Engineer: The target is the UPF0298 protein FRX51_05115, and the binder is an antibody Fv.

Target sequence: MFERQKRLGLLVYLYYNRDAKKLSQYGDKIYHSKKMRYLLLYVNAEGAEQILAEISQLNYVKTVLPSYFTDINQEFVGNLQE

Starting heavy and light chains: VH: QVQLKQSGPGLVQPSQSLSITCTVSGFSLTSNAIHWVRQSPGKGLEWLGVIWENGKTHYNTPFTSRLSINKDNSKSQVFFKMNSLQSNDTAIYYCARIVGDEDDNQDYWGQGTLVTVSA VL: DILLTQSPVILSVSPGERVSFSCRASQSVEDDLHWYQQRTNGSPRLLIKYASELADGIPSRFSGSGSGTDFTLSINSVESEDIADYYCQQTWGIPWTFGAGTKLELK

Folding the sequences together gives this model.
């Protein structure tokens, strides 16, 4: 039985695209732009600030920005195609 | 094509500083990181640190107090400086562009700079 | 730090023989394991990236296999130009680390 949870997007900019695989432990991978070297990661809103701080200190992460898209749906069904 | 050319060999007195310039061609420092590695008889190949495309650095823990890496993107030059050298710092020092994405199909290494620390 | 242990220290083979180099990691590095060749007076040269992918310009007699902690580099028919030192390197975790190397020599 799944509960709906508020989700927040994090844009995780990487120095190397191959390091995106290491971010799966923090949330759901939604989209990986290899050209722009970022991963869009959706995380539970509860604890998102701590997750952002953890990710930003990783030595393979360039920077982390909150997604500016409004979080409207606590239920998310998977990766977006791009 | 892609080349990394290092400044020549160096003789350094104990407790003095080492400076090496790595001049790159065939790619931009604004989109590529440069790694530094040394090779010595005692410790073999040893990763020293990196300067990322955005200028941020990360140094291997034993070197954090005495290593400084900087660059000039417009001159395509990376500057390696290490202070307080001792005899066990005698090594060949390399700058390198190491593959980081699936599209990268080869590394590129400088020719190496032999650094000898004498009494 | 992730320790990479290479064995044997020296491989002595005849031209045309198959040879294998071993690298064992102290913890899983998945497939973030690479192989380098270094000839006398040369800089390291990438042979195999990501455990099994042949780097550009490398002859097809070189191959790599393994994942996690146990990795193998193979040359299926050794040539005289293959006399060199061979190193494994991991890029799973900083600091990046190298094995101590295996020397290939011909008899």
């Amino acid at each position: 039985m799944f509960e709906r949870q508020k989700r927040l997007g994090l844009l995780v900019y990487l120095y190397y695209n191959r390091d995106a695989k290491k971010l799966s432990q923090y949330g759901d991978k939604i989209y990986h732009s290899k050209k722009m070297r970022y991963l869009l990661l959706y995380v539970n809103a509860e604890g998102a600030e701590q997750i952002l701080a953890e990710i930003s200190q990783l030595n393979y992460v360039k920077t982390v920005l909150p997604s500016y898209f409004t979080d409207i749906n606590q239920e998310f069904v998977g990766n977006l195609q791009e | 094509q892609v080349q990394l050319k290092q400044s020549g060999p160096g003789l350094v007195q104990p407790s003095q500083s080492l400076s090496i310039t790595c001049t790159v061609s065939g790619f931009s420092l604004t989109s590529n990181a440069i790694h530094w590695v040394r090779q010595s008889p005692g410790k073999g190949l040893e990763w020293l640190g990196v300067i990322w495309e955005n200028g941020k650095t990360h140094y291997n823990t034993p070197f954090t107090s005495r290593l400084s890496i900087n660059k000039d993107n417009s001159k395509s030059q990376v500057f390696f400086k290490m202070n307080s050298l001792q005899s066990n710092d005698t090594a060949i020092y390399y700058c390198a562009r190491i593959v980081g994405d699936e599209d990268d199909n080869q590394d590129y290494w400088g020719q190496g700079t032999l650094v000898t620390v004498s009494a | 730090d992730i320790l990479l242990t290479q064995s044997p220290v020296i491989l002595s083979v005849s031209p045309g023989e198959r040879v294998s180099f071993s690298c064992r990691a102290s913890q899983s590095v998945e497939d973030d394991l690479h192989w380098y060749q270094q000839r006398t007076n040369g800089s390291p040269r990438l042979l195999i990236k990501y455990a099994s992918e042949l780097a550009d310009g490398i002859p097809s007699r070189f191959s790599g296999s393994g994942s996690g902690t146990d990795f193998t580099l193979s040359i299926n028919s050794v040539e005289s130009e293959d006399i060199a030192d061979y190193y494994c390197q991991q890029t799973w975790g900083i600091p990046w680390t190298f094995g101590a190397g295996t020397k290939l020599e011909l008899k």

How does this starting design sit?

Analyst: With residues numbered sequentially along each chain, it covers a target helix carrying Arg18, Lys21 and Lys22, the neighboring Tyr15 and Tyr16, and the strand residues Arg37 and Lys62. From the heavy-chain, Trp52 rests on both tyrosines, Glu53 pairs with Arg37 and Lys62, and Asp101 holds Asn17 and Arg37. From the light-chain, acidic Glu30, Asp31 and Asp32 face the basic helix, Tyr50 covers Arg18, and Trp92 lies over Lys21 and Lys22. All of this is modelled: structures and shifts in binding alike are a computer's predictions, and none has been measured.

Engineer: Trial 1 makes three replacements: heavy-chain asparagine 54 to tyrosine, heavy-chain glutamate 102 to arginine, and light-chain isoleucine 94 to valine. Asn54 only grazes Tyr15 and Lys62, Glu102 covers Arg18 and pairs with Lys34, and Ile94 sits against Asn59. What happens?

Analyst: The combination is strongly disfavored by the calculation, so the parent sequence stays as it is. The model cannot settle on a placement for this variant, so there are no new contacts to read. One plausible factor is charge, since Arg102 would put a positive side chain where Glu102 met Arg18 and Lys34. The trial does not separate the three.

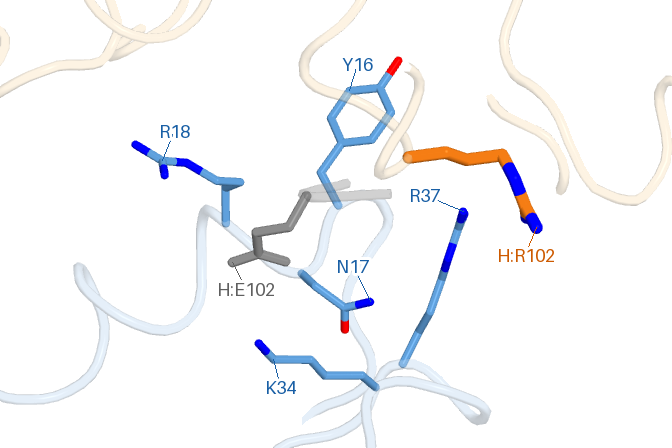
Heavy-chain glutamate 102 to arginine, laid onto the earlier design's pose, with the old side chain gray, the new one orange, and target Tyr16, Asn17, Arg18, Lys34 and Arg37 blue. Only one of the repeated predictions is pictured each time, with dashes for its possible hydrogen bonds; some don't hold up in repeat predictions, and the text doesn't count them.

Engineer: Trial 2 goes back to heavy-chain position 54, in CDR-H2, with asparagine 54 to aspartate, and adds light-chain aspartate 32 to glutamate in CDR-L1. Asp32 pairs with Arg18 and Lys21. How does the pair rank?

Analyst: It ranks higher in the model, and both replacements enter the parent sequence. Asp54 now hydrogen-bonds to Tyr15 and lies against Tyr15 and Lys62. Glu32 reaches Arg18, Lys21 and Lys22, though it also comes near the like-charged Asp19. Acidic side chains probably suit this basic surface, but the gain belongs to the pair.

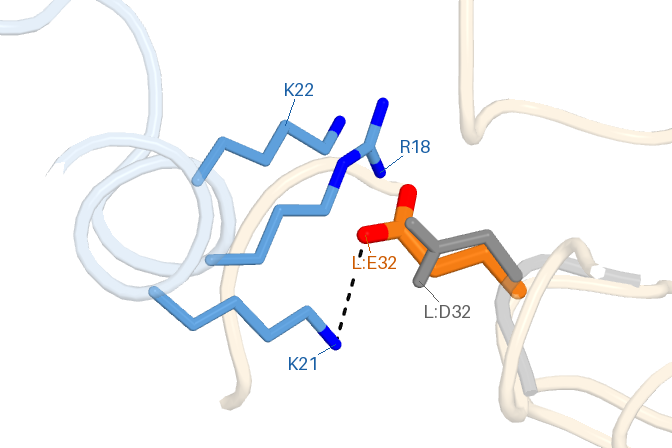
Light-chain aspartate 32 to glutamate, with target Arg18, Lys21 and Lys22.

Engineer: Trial 3 has heavy-chain glycine 100 to arginine, light-chain glutamate 30 to glycine, and light-chain tyrosine 50 to arginine. Gly100, in CDR-H3, makes a backbone hydrogen bond to Arg18; Glu30 pairs with Lys21; Tyr50, in CDR-L2, covers and hydrogen-bonds to Arg18.

Analyst: The modelled interface deteriorates, and the parent sequence is kept. Arg100 leans on Tyr16 and Arg37, close to the latter's like charge, while Gly30 and Arg50 hold nothing steadily. Repulsion between positive charges is a likely contributor, alongside the lost acid at 30.

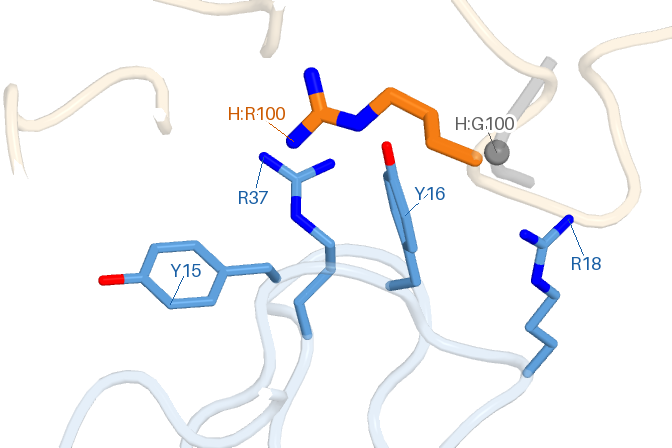
Heavy-chain glycine 100 to arginine, with target Tyr15, Tyr16, Arg18 and Arg37.

Engineer: Trial 4 keeps heavy-chain glycine 100 to arginine but pairs it with light-chain isoleucine 94 to valine. Ile94 rests on Asn59 from CDR-L3.

Analyst: This version is less likely to bind, by the model, so nothing carries forward. Val94 still rests on Asn59, but Arg100 only brushes Tyr16 and Arg18, and the backbone bond to Arg18 is gone. Arginine probably gains little at 100 because it finds no acidic partner there.

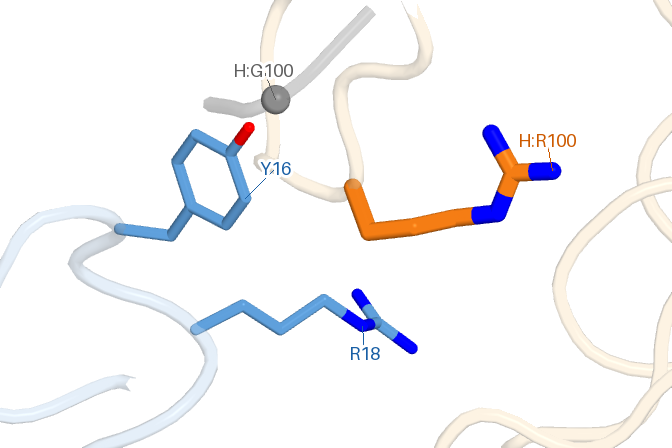
Heavy-chain glycine 100 to arginine, with target Tyr16 and Arg18.

Engineer: In trial 5, heavy-chain alanine 33 to isoleucine is combined with heavy-chain aspartate 54 to glycine. Ala33, in CDR-H1, lightly touches Tyr16; Asp54 holds Tyr15 and lies against Lys62.

Analyst: The two together are predicted to destabilize the complex severely, and the parent sequence stands. Ile33 does settle against Tyr16, but Gly54 makes no lasting contact, and the hydrogen bond from heavy-chain Lys56 to the backbone of Lys62 disappears as well. Glycine has no side chain to do aspartate's work, which may explain part of the loss.

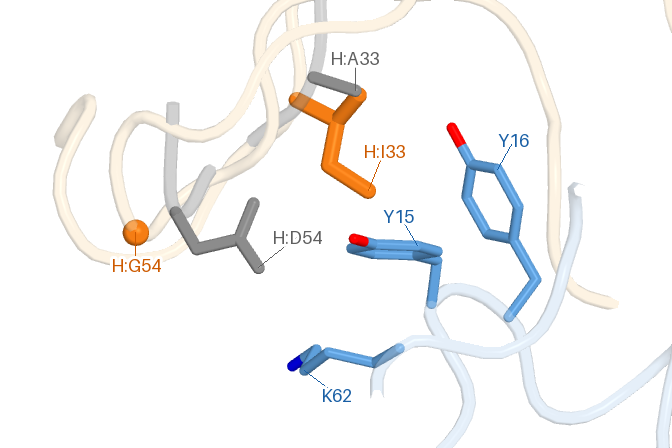
Heavy-chain aspartate 54 to glycine and alanine 33 to isoleucine, with target Tyr15, Tyr16 and Lys62.

Engineer: Trial 6 brings heavy-chain glycine 100 to leucine, heavy-chain aspartate 101 to tyrosine, and light-chain tyrosine 50 to lysine. Asp101 rests on Tyr16 and Asn17 and hydrogen-bonds to Asn17's side chain and backbone.

Analyst: It ranks far lower in the calculation, leaving the parent sequence unchanged. Leu100 merely skims Arg18, and neither Tyr101 nor Lys50 finds a steady partner. Lysine at 50 probably suffers from facing Arg18 with the same charge, though its share of the loss can't be isolated.

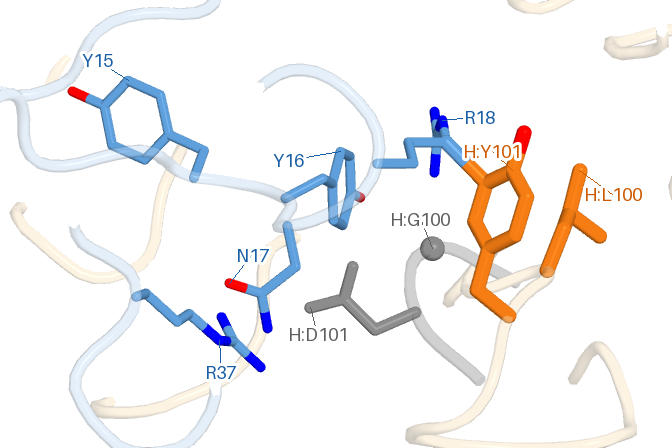
Heavy-chain aspartate 101 to tyrosine and glycine 100 to leucine, with target Tyr15, Tyr16, Asn17, Arg18 and Arg37.

Engineer: Trial 7 tests heavy-chain alanine 33 to serine with heavy-chain glutamate 53 to tyrosine. Glu53 pairs with Arg37 from CDR-H2.

Analyst: The calculation disfavors the pair, and neither is adopted. Ser33 touches Tyr16 as lightly as alanine did. Tyr53 hydrogen-bonds to the backbone of Leu14 and lies against Tyr15 and Arg37, but being neutral it cannot replace the salt bridge, a likely part of the cost. Contacts to Arg18 and Lys21 elsewhere also drop out.

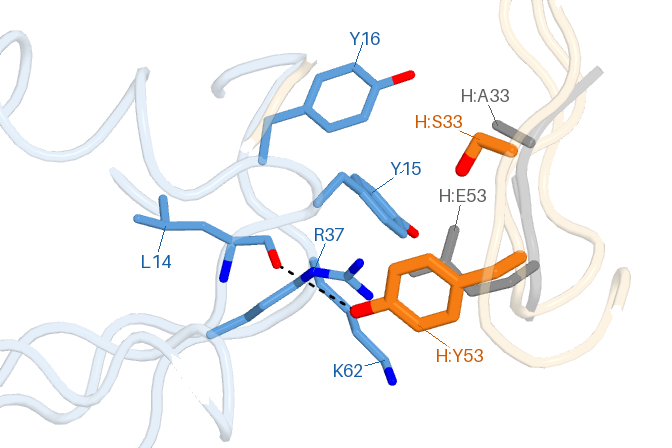
Heavy-chain glutamate 53 to tyrosine and alanine 33 to serine, with target Leu14, Tyr15, Tyr16, Arg37 and Lys62.

Engineer: Trial 8 is a conservative set on the heavy-chain: aspartate 54 to glutamate, aspartate 101 to asparagine, and glutamate 102 to aspartate. In this parent sequence Glu102 only grazes Lys34.

Analyst: Even so, the set is much less likely to bind, by the model, and is not kept. Glu54 keeps aspartate's contacts, Asn101 keeps its hydrogen bonds to Asn17 but not its packing, and Asp102 gains a salt bridge with Lys34. Lys56 loses its bond to Lys62. These contacts don't account for so large a drop.

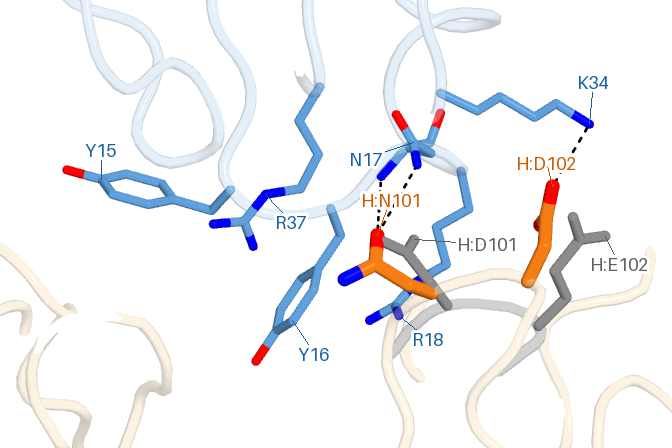
Heavy-chain aspartate 101 to asparagine and glutamate 102 to aspartate, with target Tyr15, Tyr16, Asn17, Arg18, Lys34 and Arg37.

Engineer: Trial 9 combines heavy-chain histidine 58 to phenylalanine, heavy-chain aspartate 104 to glutamate, and light-chain threonine 91 to isoleucine. His58 sits on Asn59, Asp104 has no steady contact, and Thr91 lies against Arg18.

Analyst: The modelled interface improves, and all three replacements join the parent sequence. Phe58 still covers Asn59, Glu104 remains without a partner, and Ile91 shows no steady contact in this model. Some contacts elsewhere are lost too, so the contact picture doesn't explain the gain.

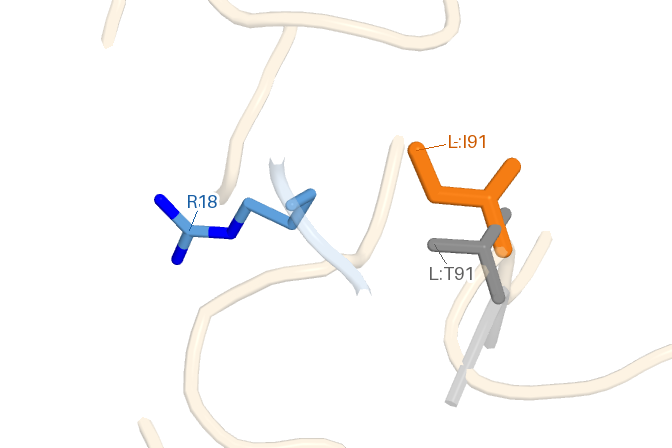
Light-chain threonine 91 to isoleucine, with target Arg18.

Engineer: Trial 10 changes three light-chain residues: glutamate 32 to leucine, tyrosine 50 to serine, and tryptophan 92 to glycine. Glu32 pairs with Arg18 and Lys21, Tyr50 covers Arg18, and Trp92 spreads over Lys21 and Lys22 while its backbone bonds to Lys22.

Analyst: The trio ranks lower by the model and is dropped. Leu32 still rests on Arg18 but has no charge to offer, Ser50 manages a hydrogen bond to Arg18, and Gly92 keeps only the backbone bond. Losing an acid and two aromatic side chains over a basic helix is the likely problem, with the shares unknown.

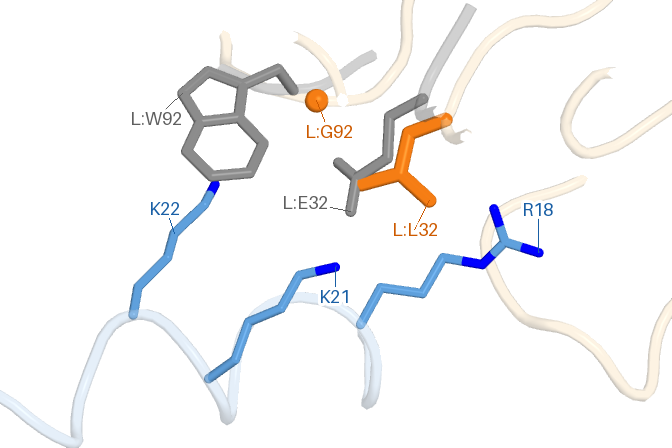
Light-chain glutamate 32 to leucine and tryptophan 92 to glycine, with target Arg18, Lys21 and Lys22.

Engineer: Trial 11 is heavy-chain glutamate 53 to aspartate plus light-chain aspartate 31 to arginine. Glu53 now pairs with both Arg37 and Lys62, while Asp31 has no steady contact.

Analyst: Predicted binding is essentially unchanged, so the parent sequence is retained. Asp53 keeps the salt bridge with Lys62 but not the one with Arg37, and Arg31 is as unattached as aspartate was. Keeping a negative charge at 53 probably limits the cost.

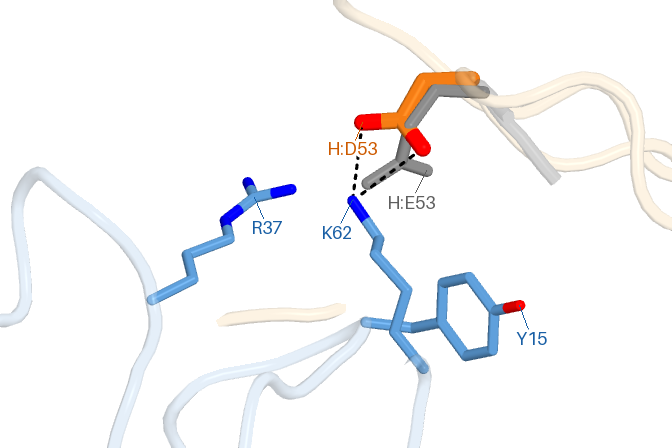
Heavy-chain glutamate 53 to aspartate, with target Tyr15, Arg37 and Lys62.

Engineer: Trial 12 takes heavy-chain glutamine 106 to aspartate, light-chain glutamate 30 to aspartate, and light-chain isoleucine 94 to leucine. Gln106 touches nothing steadily, Glu30 pairs with Lys21, and Ile94 makes a backbone hydrogen bond to Asn59.

Analyst: This set is predicted to stabilize the complex, and all three become part of the parent sequence. Asp30 retains the Lys21 salt bridge, Leu94 lies against Asn59, and Asp106 has no direct contact. Heavy-chain Asp101 and Glu104 now both pair with Arg37. That extra charge pairing may help, but no single replacement can claim the gain.

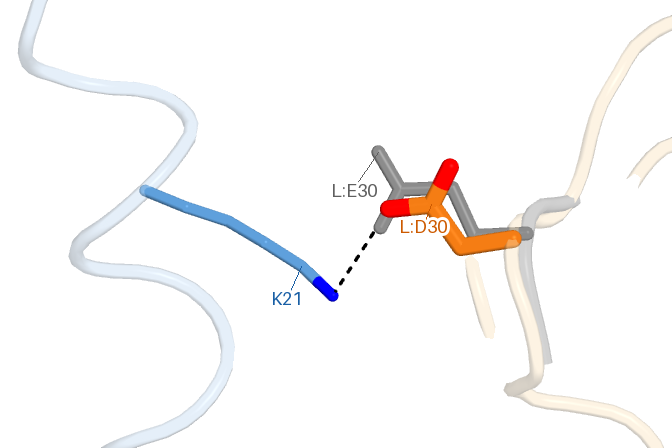
Light-chain glutamate 30 to aspartate, with target Lys21.

Engineer: Trial 13 alters the heavy-chain only: aspartate 54 to asparagine, phenylalanine 58 to valine, and glutamate 104 to arginine. Asp54 touches Tyr15 and Lys62, Phe58 covers Asn59, and Glu104 pairs with Arg37.

Analyst: The set is disfavored by the calculation and goes no further. Asn54 keeps Tyr15 but lets go of Lys62, Val58 still rests on Asn59, and Arg104 has no steady contact. Two acids near basic residues are gone, which plausibly weakens the charge match.

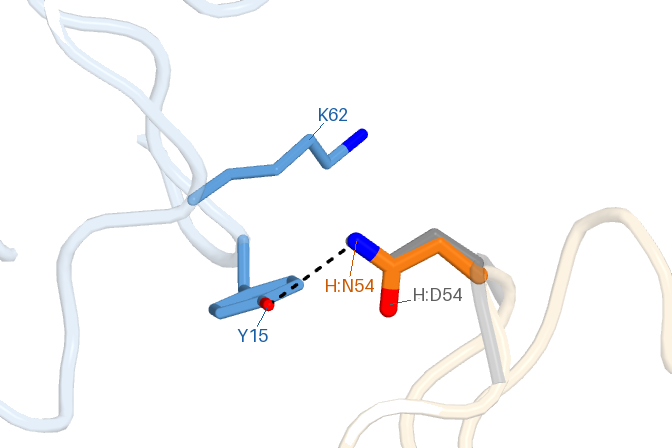
Heavy-chain aspartate 54 to asparagine, with target Tyr15 and Lys62.

Engineer: Trial 14 joins heavy-chain aspartate 54 to leucine, heavy-chain glycine 100 to asparagine, and light-chain tyrosine 50 to arginine. Gly100 still has its backbone bond to Arg18, and Tyr50 still covers that residue.

Analyst: The modelled interface deteriorates badly, and the parent sequence remains. Asn100 keeps the backbone bond and adds contact with Tyr16, but Leu54 and Arg50 hold nothing. Leucine can't supply aspartate's charge or hydrogen bond, and Arg50 probably meets repulsion from Arg18; the two effects can't be separated.

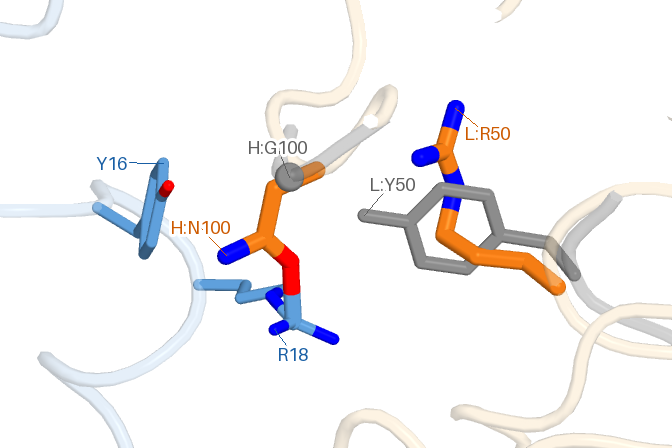
Heavy-chain glycine 100 to asparagine and light-chain tyrosine 50 to arginine, with target Tyr16 and Arg18.

Engineer: Trial 15 puts lysine at two neighboring heavy-chain positions, glycine 100 to lysine and aspartate 101 to lysine, along with light-chain tyrosine 50 to phenylalanine. Asp101 holds Tyr16, Asn17, the backbone of Arg18, and Arg37.

Analyst: By the model, it ranks level with the parent sequence, which is kept. Lys100 finds a salt bridge with Asp19 despite nearby Lys22, Lys101 rests on Tyr16 close to like-charged Arg37, and Phe50 still covers Arg18. The new salt bridge may offset what Asp101 gave up.

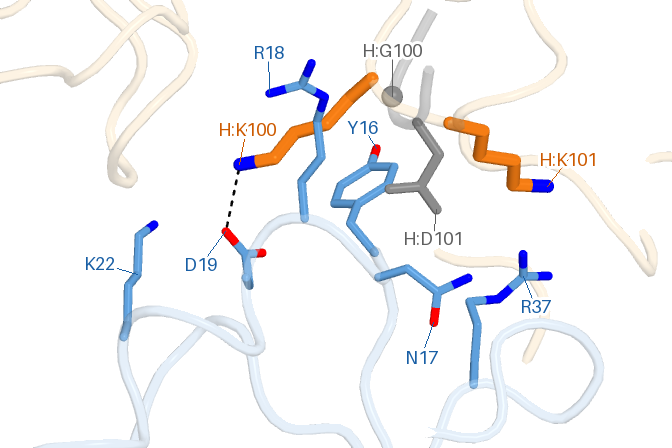
Heavy-chain aspartate 101 to lysine and glycine 100 to lysine, with target Tyr16, Asn17, Arg18, Asp19, Lys22 and Arg37.

Engineer: Trial 16 pairs heavy-chain tryptophan 52 to leucine with heavy-chain glycine 100 to valine. Trp52 spans Tyr15 and Tyr16.

Analyst: The pair is less likely to bind, by the model, and is set aside. Leu52 reaches only Tyr15; Val100 touches Tyr16 but loses the backbone bond to Arg18. Heavy-chain His35 also loses its hydrogen bond to Tyr16. Leucine's smaller, non-aromatic side chain probably covers the tyrosines less well.

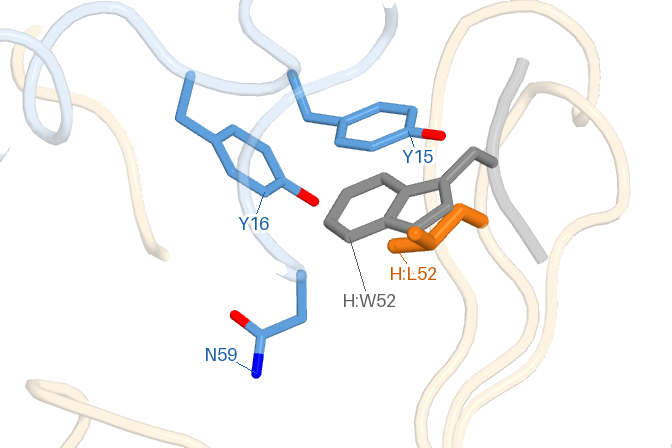
Heavy-chain tryptophan 52 to leucine, with target Tyr15, Tyr16 and Asn59.

Engineer: Trial 17 includes heavy-chain glycine 100 to aspartate, light-chain isoleucine 91 to leucine, and light-chain tryptophan 92 to phenylalanine. In the current parent sequence Ile91 lies against Arg18 and makes a backbone bond to it.

Analyst: The trio ranks lower in the calculation, so it isn't carried on. Asp100 gains contacts with Tyr16 and Asn17 and a salt bridge with Arg37, but Glu104 loses its own. Leu91 barely meets Lys22, and Phe92 covers Lys22 without Lys21. The new acid may largely be taking over a partner already served.

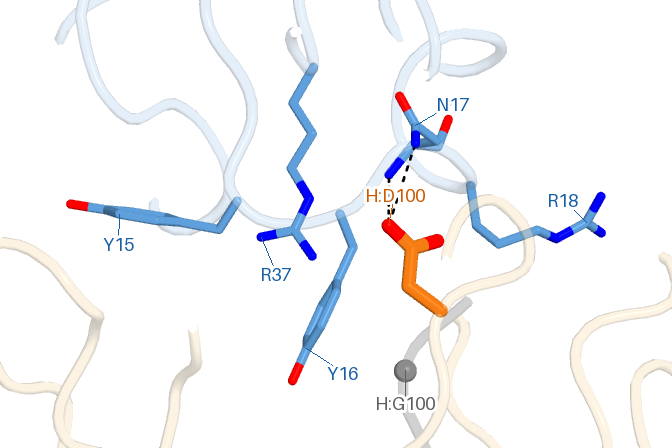
Heavy-chain glycine 100 to aspartate, with target Tyr15, Tyr16, Asn17, Arg18 and Arg37.

Engineer: Trial 18 stays on the light-chain: glutamate 32 to tyrosine, isoleucine 91 to leucine, and leucine 94 to isoleucine. Glu32 pairs with Arg18 and Lys21, and Leu94 rests on Asn59.

Analyst: The combination is predicted to destabilize the complex strongly and is rejected. Tyr32 hydrogen-bonds to the backbone of Arg18 and lies against Arg18 and Lys22, Leu91 again slips away from Arg18, and Ile94 stays on Asn59. Tyrosine lacks the charge for glutamate's salt bridges, a likely part of the loss.

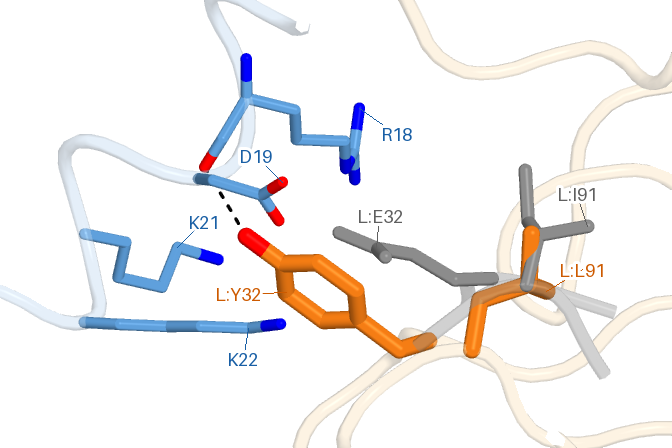
Light-chain glutamate 32 to tyrosine and isoleucine 91 to leucine, with target Arg18, Asp19, Lys21 and Lys22.

Engineer: Which design ends up best?

Analyst: The parent sequence set by trial 12, which ranks far above the starting design by prediction. On the heavy-chain it carries Asp54, Phe58, Glu104 and Asp106; on the light-chain, Asp30, Glu32, Ile91 and Leu94.

Final heavy and light chains: VH: QVQLKQSGPGLVQPSQSLSITCTVSGFSLTSNAIHWVRQSPGKGLEWLGVIWEDGKTFYNTPFTSRLSINKDNSKSQVFFKMNSLQSNDTAIYYCARIVGDEDENDDYWGQGTLVTVSA VL: DILLTQSPVILSVSPGERVSFSCRASQSVDDELHWYQQRTNGSPRLLIKYASELADGIPSRFSGSGSGTDFTLSINSVESEDIADYYCQQIWGLPWTFGAGTKLELK

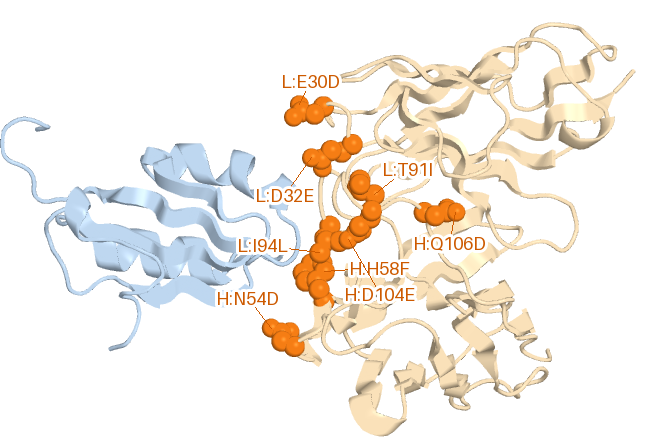
The whole final complex, with the target pale blue, the binder pale orange, and the side chains that differ from the start shown as orange spheres.

Engineer: So what does this target want from a binder?

Analyst: The predictions favor acids facing its basic residues. On the light-chain, that means Glu32 toward Arg18 and Lys21, and an acid at 30 for Lys21. On the heavy-chain, it means an acid at 53 for Arg37 or Lys62, and Asp54 beside Tyr15 and Lys62. Position 54 looks particular: every departure from aspartate sits in a losing set, even glutamate, which keeps the contacts.

They also favor broad aromatic side chains: heavy-chain Trp52 over Tyr15 and Tyr16, light-chain Trp92 over Lys21 and Lys22, and tyrosine or phenylalanine at light-chain 50 over Arg18. Arginine or lysine at 50 appears only in losing sets and is best avoided. At light-chain 91, isoleucine looks preferable to leucine.

Heavy-chain Gly100 is best left alone; of its replacements, only lysine, in company, holds level. Asp101 makes many contacts, yet lysine there also holds level in that same set, so its importance is less certain. Since every trial combines replacements, these remain leanings to test one at a time.